The binder covers a patch of the SUKH-3 immunity protein of a toxin-antitoxin system where a helix meets several strands and their neighbouring loops. The surface is rich in acidic side chains, interspersed with nonpolar and basic ones.

Target sequence: MGEIAVERRTVEWVSNPRDTESALSWQLERVGSAAWQDWSLKFQRMAFGYAQDSGWHDPADALRWLDHHALLHEGAVPRGALVWYQAADRIRVACSLGSGQVVGPLPSGQVGVAELSELSTDYVWSDAHFPFAH

Starting binder sequence: MTREEMIKEEIRFLKGDFGLPPDMSDDEFYQVFRKHRDIFLQQMLDAGVVSPVKARIKKRFYNRFLKLLEEAGFKPN

Co-folded model of the target and the binder:
Amino acid sequence: MGEIAVERRTVEWVSNPRDTESALSWQLERVGSAAWQDWSLKFQRMAFGYAQDSGWHDPADALRWLDHHALLHEGAVPRGALVWYQAADRIRVACSLGSGQVVGPLPSGQVGVAELSELSTDYVWSDAHFPFAH
Amino acid sequence: MTREEMIKEEIRFLKGDFGLPPDMSDDEFYQVFRKHRDIFLQQMLDAGVVSPVKARIKKRFYNRFLKLLEEAGFKPN
């Protein structure tokens, strides 16, 4: 009798429509906007150039998928990485500017730049990949 | 991916994480998960399989998944 192996789903990575520096510039141009309140993941997806309403439903779903595929990292966050953190009982995502800073919709409700240490002590990071996004 | 497909996939992953039999039924998994998820997580933390940061994140995922299962019709025995 053969043993049934448990396999993790594999995803073929493709380049994002916008590169890291363009995605960060896109976000910085929107600092102060309240239009993205509670849409931190959608904001990041659009910053990297995915225009359609597609991909993961919310940050918690994305984080679960990344965890299952062993794509979450700890420690120093490289520029351009997605940073997943908890604030006010909600998982949120921002994009790293490097040097401990991030950009994205903040818990205040506006797009902004913040020190990661001031947002949360409980965070993980991943490369900026958006499987299933279009 | 449909909600039903996502539930099946998540159950499969969690059985692996918790060392539960792969052929355990979904209902048996729910009963064990509901009662023992915090114990499984503590064992993973004690064994060094997860960091304290990841453990706190997993606890939130487990509580969210429990609610999802109950919304999908799973019931305590």
């Amino acid at each position: 009798m053969g043993e049934i192996a448990v396999e993790r789903r594999t995803v073929e990575w493709v380049s994002n429509p916008r590169d890291t520096e363009s995605a960060l510039s896109w976000q910085l141009e929107r600092v102060g906007s309240a239009a993205w309140q509670d849409w931190s993941l959608k904001f990041q997806r659009m910053a990297f150039g995915y225009a359609q309403d597609s991909g993961w439903h919310d940050p918690a779903d994305a984080l679960r998928w990344l965890d299952h595929h062993a794509l979450l990292h700890e420690g120093a966050v490289p520029r351009g990485a997605l940073v997943w953190y908890q604030a006010a009982d909600r998982i949120r995502v921002a994009c790293s500017l490097g040097s401990g800073q991030v950009v994205g919709p903040l818990p205040s409700g506006q797009v902004g730049v913040a020190e990661l240490s001031e947002l949360s002590t409980d965070y993980v990071w991943s490369d900026a990949h958006f499987p299933f996004a279009h | 991916m449909t909600r039903e497909e996502m539930i099946k996939e998540e159950i499969r992953f969690l059985k692996g994480d918790f060392g539960l039999p792969p052929d355990m039924s979904d209902d048996e998994f729910y009963q064990v998960f509901r009662k023992h998820r915090d114990i499984f997580l503590q064992q993973m933390l004690d064994a060094g399989v997860v960091s304290p940061v990841k453990a706190r994140i997993k606890k939130r995922f487990y509580n969210r998944f429990l609610k999802l299962l109950e919304e999908a019709g799973f019931k305590p025995n």

The binder, a 77-residue miniprotein, uses its first and third helices. Helix 1 lies against target R64 and H68, while helix 3 spans the target helix from A60 to D67 and reaches target E74, Q86, D89, D122 and V124. All structures and binding effects described here are computed, and none is measured. Each variant is compared with its parent, the best design up to that point.

## Variant 1: L68Q

The model suggests that L68Q leaves affinity for the target about where it was. Binder L68, in helix 3, has no persistent contact with the target, and the glutamine only grazes target R64. The position appears too peripheral for a polar side chain to matter much, and the parent is kept.

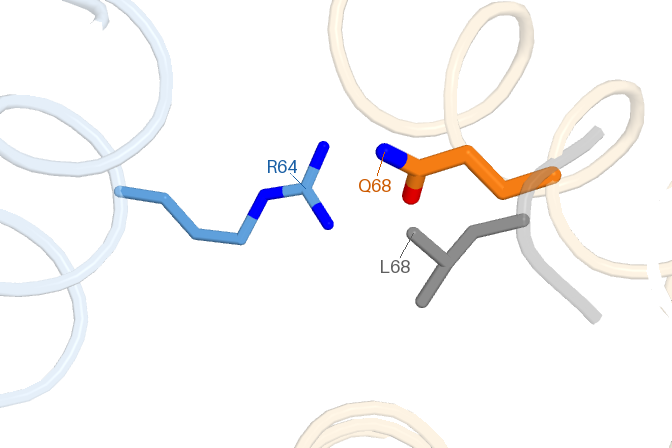
L68Q beside target R64, with the old side chain in gray, the new one in orange and the target residue in blue. In every panel, a dashed line is a polar contact in that particular model; the discussion ignores those that don't recur across predictions.

## Variant 2: R56A and K58H

R56A and K58H together likely make a poorer binder than the parent. In the parent's helix 3, R56 packs against and forms a salt bridge with target D122, while K58 pairs with target D67. The variant cannot be placed on the target with confidence. Alanine and a mostly neutral histidine would forfeit those charge pairs, a plausible cost that cannot be apportioned between the replacements.

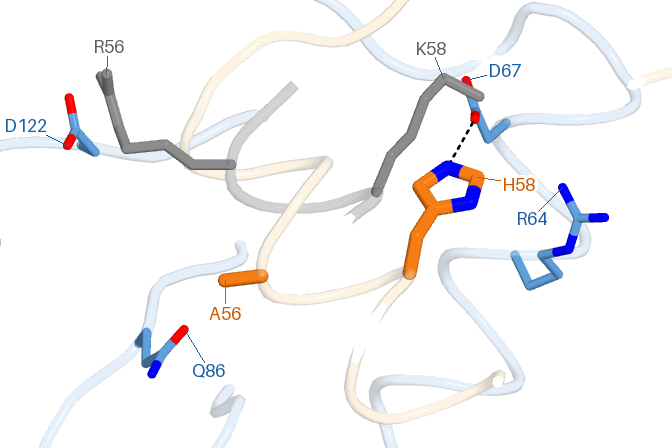
R56A and K58H with target R64, D67, Q86 and D122.

## Variant 3: R12Q

The predicted affinity of the R12Q variant, set against the parent, comes out about even. Binder R12, in helix 1, only brushes target V6, and the glutamine makes no lasting contact. This arginine has no acidic partner on the target, which may be why its charge is dispensable. The replacement is not carried forward.

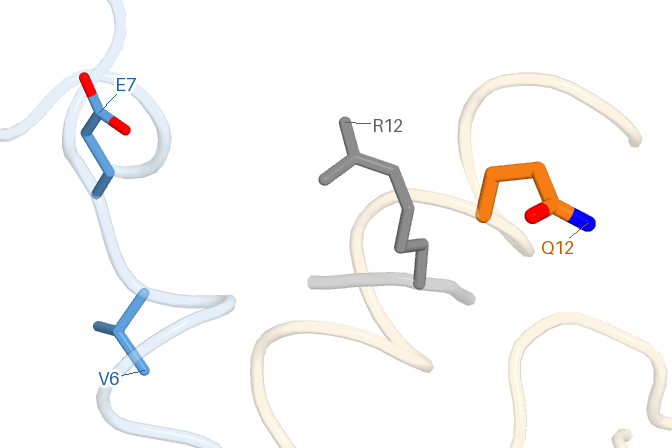
R12Q with target V6 and E7.

## Variant 4: F13W and R64D

The model suggests that F13W with R64D leaves affinity far higher than before. In helix 1, binder F13 rests against target H68, and the larger tryptophan ring extends that contact to target H69. In helix 3, binder R64 forms salt bridges with target D58 and D61 and lies against target A60, whereas the aspartate holds no steady contact. The salt bridge from binder E10 to target R64 also disappears.

Broader aromatic packing may contribute, but the contacts do not readily explain so large a gain, and neither replacement is tested alone. Both are carried into the new parent.

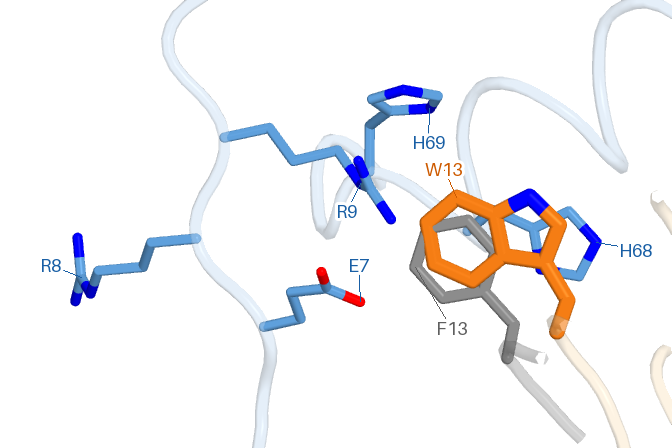
F13W with target H68 and H69, along with E7, R8 and R9.

## Variant 5: E10D

E10D likely yields a better binder than the parent. Binder E10, in helix 1, forms a hydrogen bond with target H68; the shorter aspartate instead lies against target R64 and forms a salt bridge with it. The binder shifts, bringing its M1, M6 and L14 against target F132, D61 and H68, respectively, while binder R60 loses a hydrogen bond to the backbone of target D89. The benefit may come from this reseating of helix 1 as well as from the charge pair. E10D is carried forward.

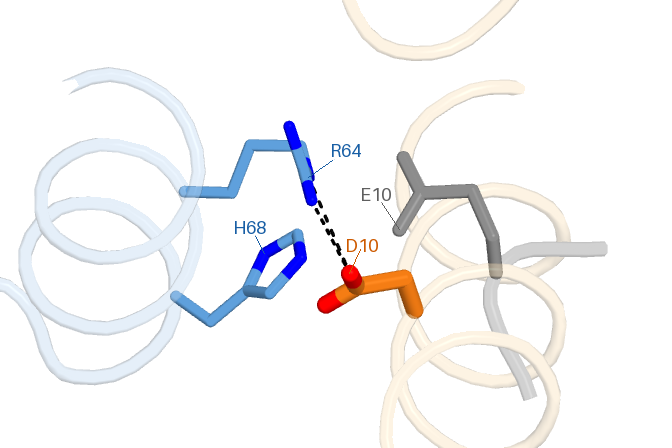
E10D with target R64 and H68.

## Variant 6: K54N

The computed affinity of the K54N variant falls far behind that of the parent. Binder K54, early in helix 3, lies along target L72 and E74 and donates a hydrogen bond to the L72 backbone. With asparagine, no reliable binding pose emerges. The shorter, neutral side chain probably lacks the reach and charge that suit lysine to this acidic loop. Because the replacement is made alone, the loss can be assigned to this position.

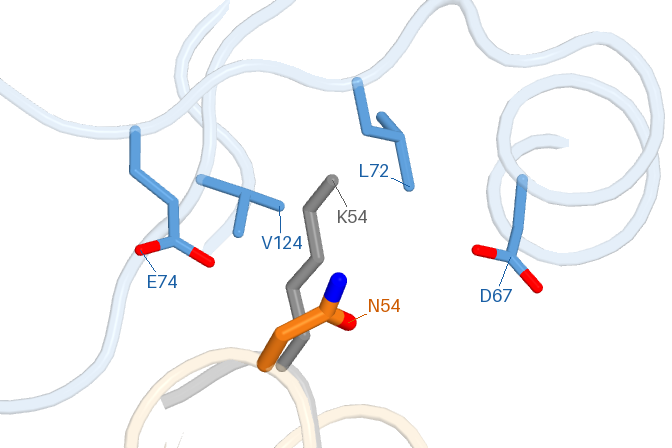
K54N with target D67, L72, E74 and V124.

## Variant 7: I57V

The model suggests that I57V lowers affinity. Binder I57, in helix 3, fits against target Q86, D122, Y123 and V124, whereas valine, smaller by a methylene group, retains only V124. Binder R60 also loses its packing and salt bridge with target D89. Isoleucine appears to fill this site more completely, and it is retained.

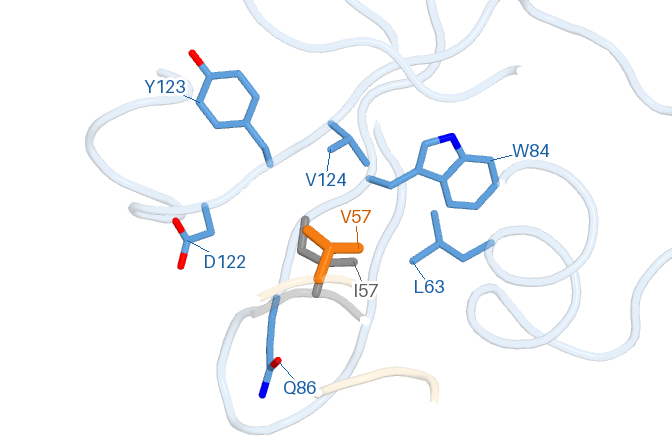
I57V with target L63, W84, Q86, D122, Y123 and V124.

## Variant 8: K54Q and F61D

K54Q combined with F61D likely gives a far poorer binder than the parent. Binder K54 engages target L72 and E74, and binder F61, further along helix 3, rests on target A60, L63, R64 and D67. The variant's position on the target is uncertain. Glutamine removes the lysine's charge, while aspartate would exchange a broad nonpolar ring for a negative charge near target D67. Given the result for K54N, the change at position 54 could account for much of the loss, so the cost of F61D is unresolved.

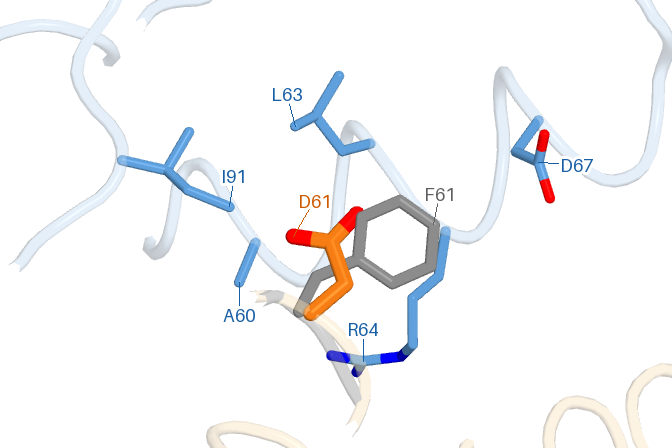
F61D, with the variant laid onto the parent's pose, among target A60, L63, R64, D67 and I91.

## Variant 9: W13L and D17Y

In predicted affinity, the variant carrying W13L and D17Y comes out far behind the parent. In helix 1, binder W13 covers target H68, and binder D17 sits close to the like-charged target D67. No dependable complex is obtained for the variant. Tyrosine should relieve that repulsion, so the loss of the tryptophan ring, the added bulk at position 17, or both presumably outweigh any relief.

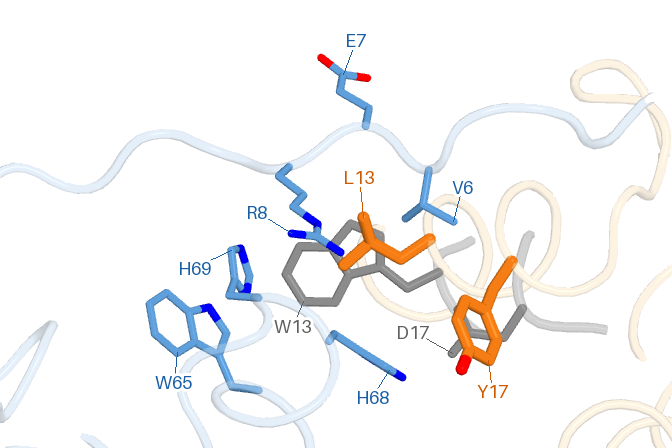
W13L and D17Y with target residues including W65, H68 and H69.

## Variant 10: D64P

The model suggests that D64P leaves affinity lower than before. Binder D64 lies against target A60 in this parent, and proline keeps that contact. Binder I57 gains contact with target L63, but binder R60 loses its salt bridge to target D89 and its packing on D89 and I91. Proline lacks the backbone amide hydrogen used in helical hydrogen bonding, so it may distort helix 3 and disturb R60 a turn away.

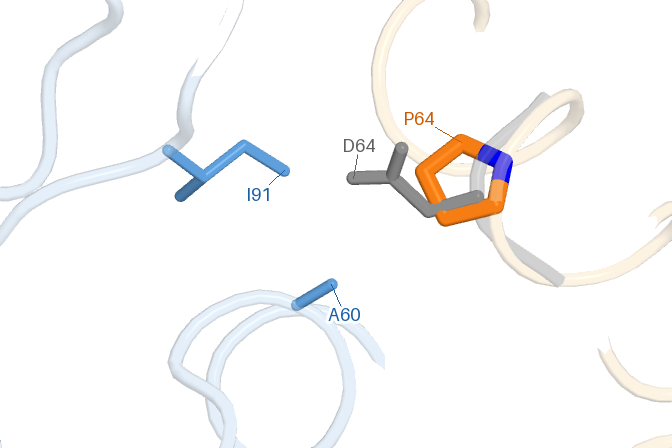
D64P with target A60 and I91.

## Variant 11: R60V

R60V likely makes a better binder than the parent. Binder R60, in helix 3, lies against target Q86, D89 and I91, with a hydrogen bond to Q86 and a salt bridge to D89. Valine gives up the polar bonds but keeps the packing and extends it to target R90. Binder D64 now forms a salt bridge with target R64, although it also approaches the like-charged target D61.

A compact nonpolar side chain may let the helix settle more favorably here, suggesting that a salt bridge need not be the best use of a position. R60V is carried forward.

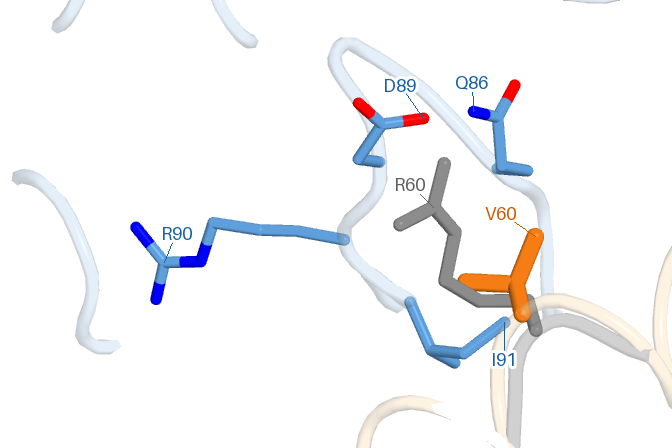
R60V with target Q86, D89, R90 and I91.

## Variant 12: D10Y and V53R

The modelled affinity of the D10Y and V53R variant trails the parent's by a wide margin. In this parent, binder D10 forms a salt bridge with target R64 and a hydrogen bond with target H68, while binder V53, in helix 3, only skims target E74, D122 and Y123. The variant has no well-defined placement. Tyrosine would remove the charge pair and might crowd the target helix, but a contribution from V53R cannot be excluded.

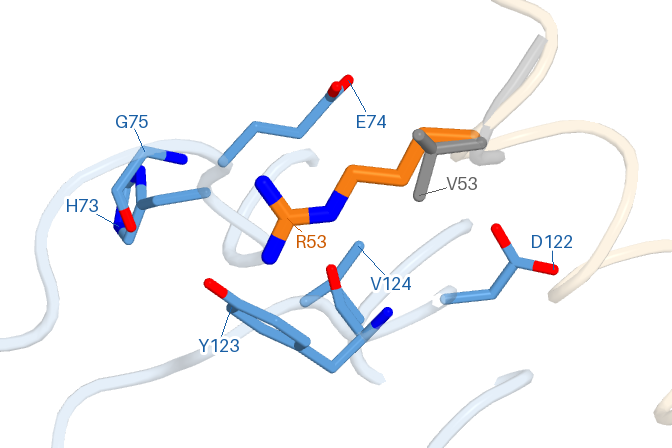
V53R, with the variant laid onto the parent's pose, near target residues including E74, D122 and Y123.

## Variant 13: R56H and K58Y

The model suggests that R56H with K58Y leaves affinity far lower than before. Both binder positions keep their partners: H56 packs against and hydrogen bonds to target D122, and Y58 does the same with target D67. The parent's salt bridges to these aspartates are gone, however, and a new one between binder R3 and target D58 does not compensate. Together with variant 2, this suggests that positive charge matters at one or both positions and that neutral hydrogen bonds are a poor substitute.

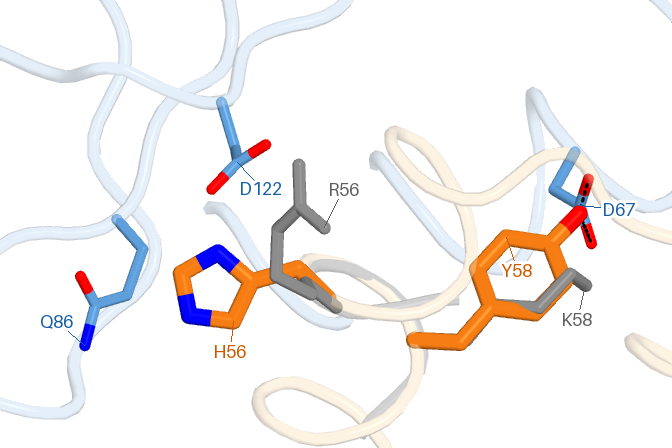
R56H and K58Y with target D67, Q86 and D122.

## Variant 14: V53R and K54W

V53R with K54W likely produces a poorer binder than the parent. Where binder V53 makes only glancing contact, arginine lies against target D122 and Y123 and hydrogen bonds to the backbone of target T121. Binder K54 packs only against target E74 in this parent, whereas tryptophan covers L72, E74 and V124. Binder D10 also gains packing against target H68. These added contacts do not explain the decline, though losing the lysine's charge near target E74 is one possible cause.

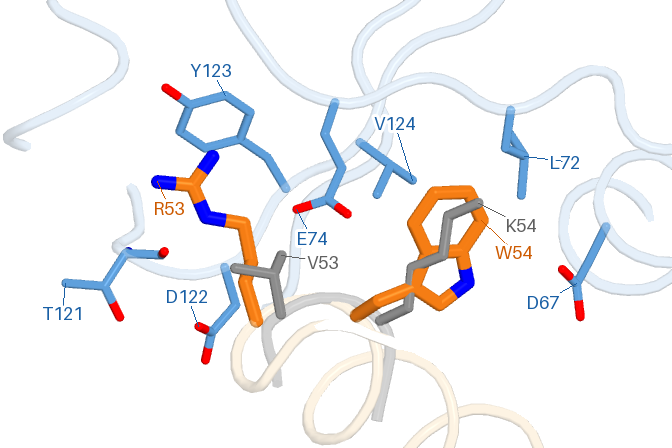
V53R and K54W with target residues including L72, E74, T121, D122, Y123 and V124.

## Variant 15: W13S and K54G

Set against the parent, the W13S and K54G variant comes out behind in predicted affinity. Serine at binder position 13 still touches target H68, as tryptophan does, but offers much less surface. Glycine at position 54 all but loses the contact with target E74 and may also loosen helix 3. Either replacement could be responsible, and neither is retained.

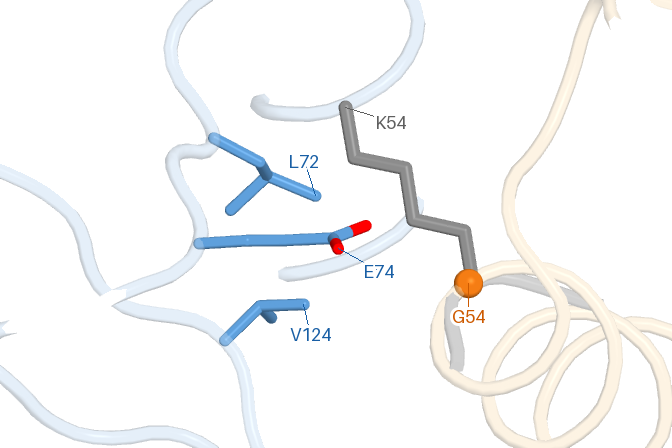
K54G with target L72, E74 and V124.

## Variant 16: F61L

The model suggests that F61L leaves affinity roughly unchanged. Binder F61 rests on target L63, R64 and D67, and leucine on target A60, L63 and R64, while binder V60 loses contact with target R90. A sizeable nonpolar side chain seems sufficient here, with no evident need for an aromatic ring. The parent is kept.

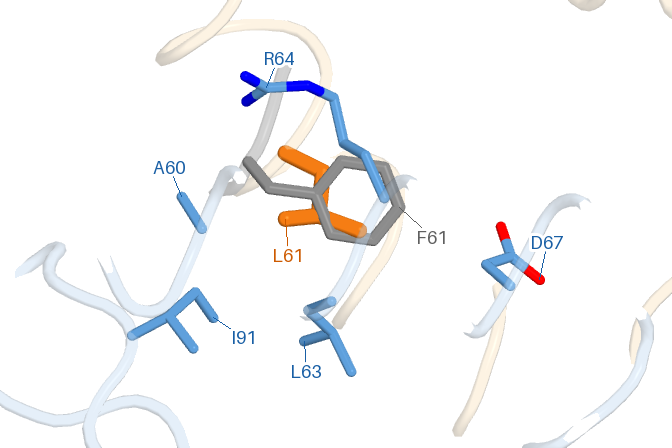
F61L with target A60, L63, R64, D67 and I91.

## Final design and interface preferences

The best design overall is variant 11, which carries E10D, F13W, R60V and R64D and is predicted to bind far better than the starting design, with a confidently modelled interface.

Final binder sequence: MTREEMIKEDIRWLKGDFGLPPDMSDDEFYQVFRKHRDIFLQQMLDAGVVSPVKARIKKVFYNDFLKLLEEAGFKPN

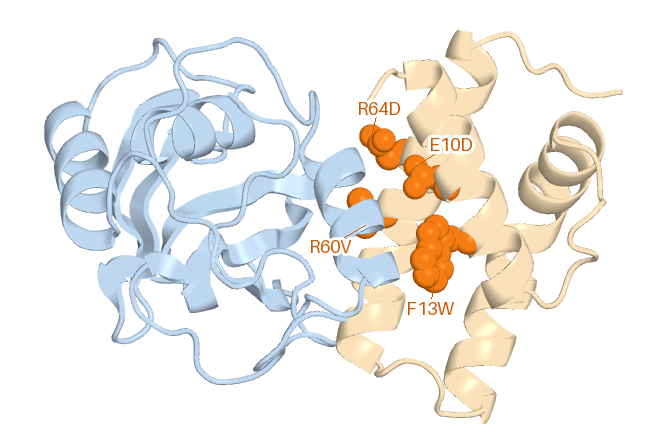
The final complex, with the target in pale blue, the binder in pale orange and the side chains that differ from the start as orange spheres.

The predictions favor a helix 3 that combines nonpolar packing with positive charges facing the target's acidic residues. Binder position 57 does better with isoleucine than valine, position 60 does better with valine than arginine, and position 61 accepts phenylalanine or leucine against target L63 and R64. Among the charges, binder K54 beside target E74 has the most direct support. Binder R56 and K58, facing target D122 and D67, are supported only as a pair.

On helix 1, the predictions favor aspartate at position 10, facing target R64, and a large aromatic side chain at position 13, against target H68. The evidence for binder W13 comes entirely from combined replacements, and its gain is shared with binder D64. Peripheral binder positions 12 and 68 tolerate glutamine.

The predictions argue against neutralizing the basic residues at binder positions 54, 56 and 58, shrinking I57, or placing proline at position 64. Tyrosine at 10 or 17, smaller side chains at 13 and aspartate at 61 are also suspect, although each is seen only in combination. On this surface, added contacts alone do not ensure higher predicted affinity.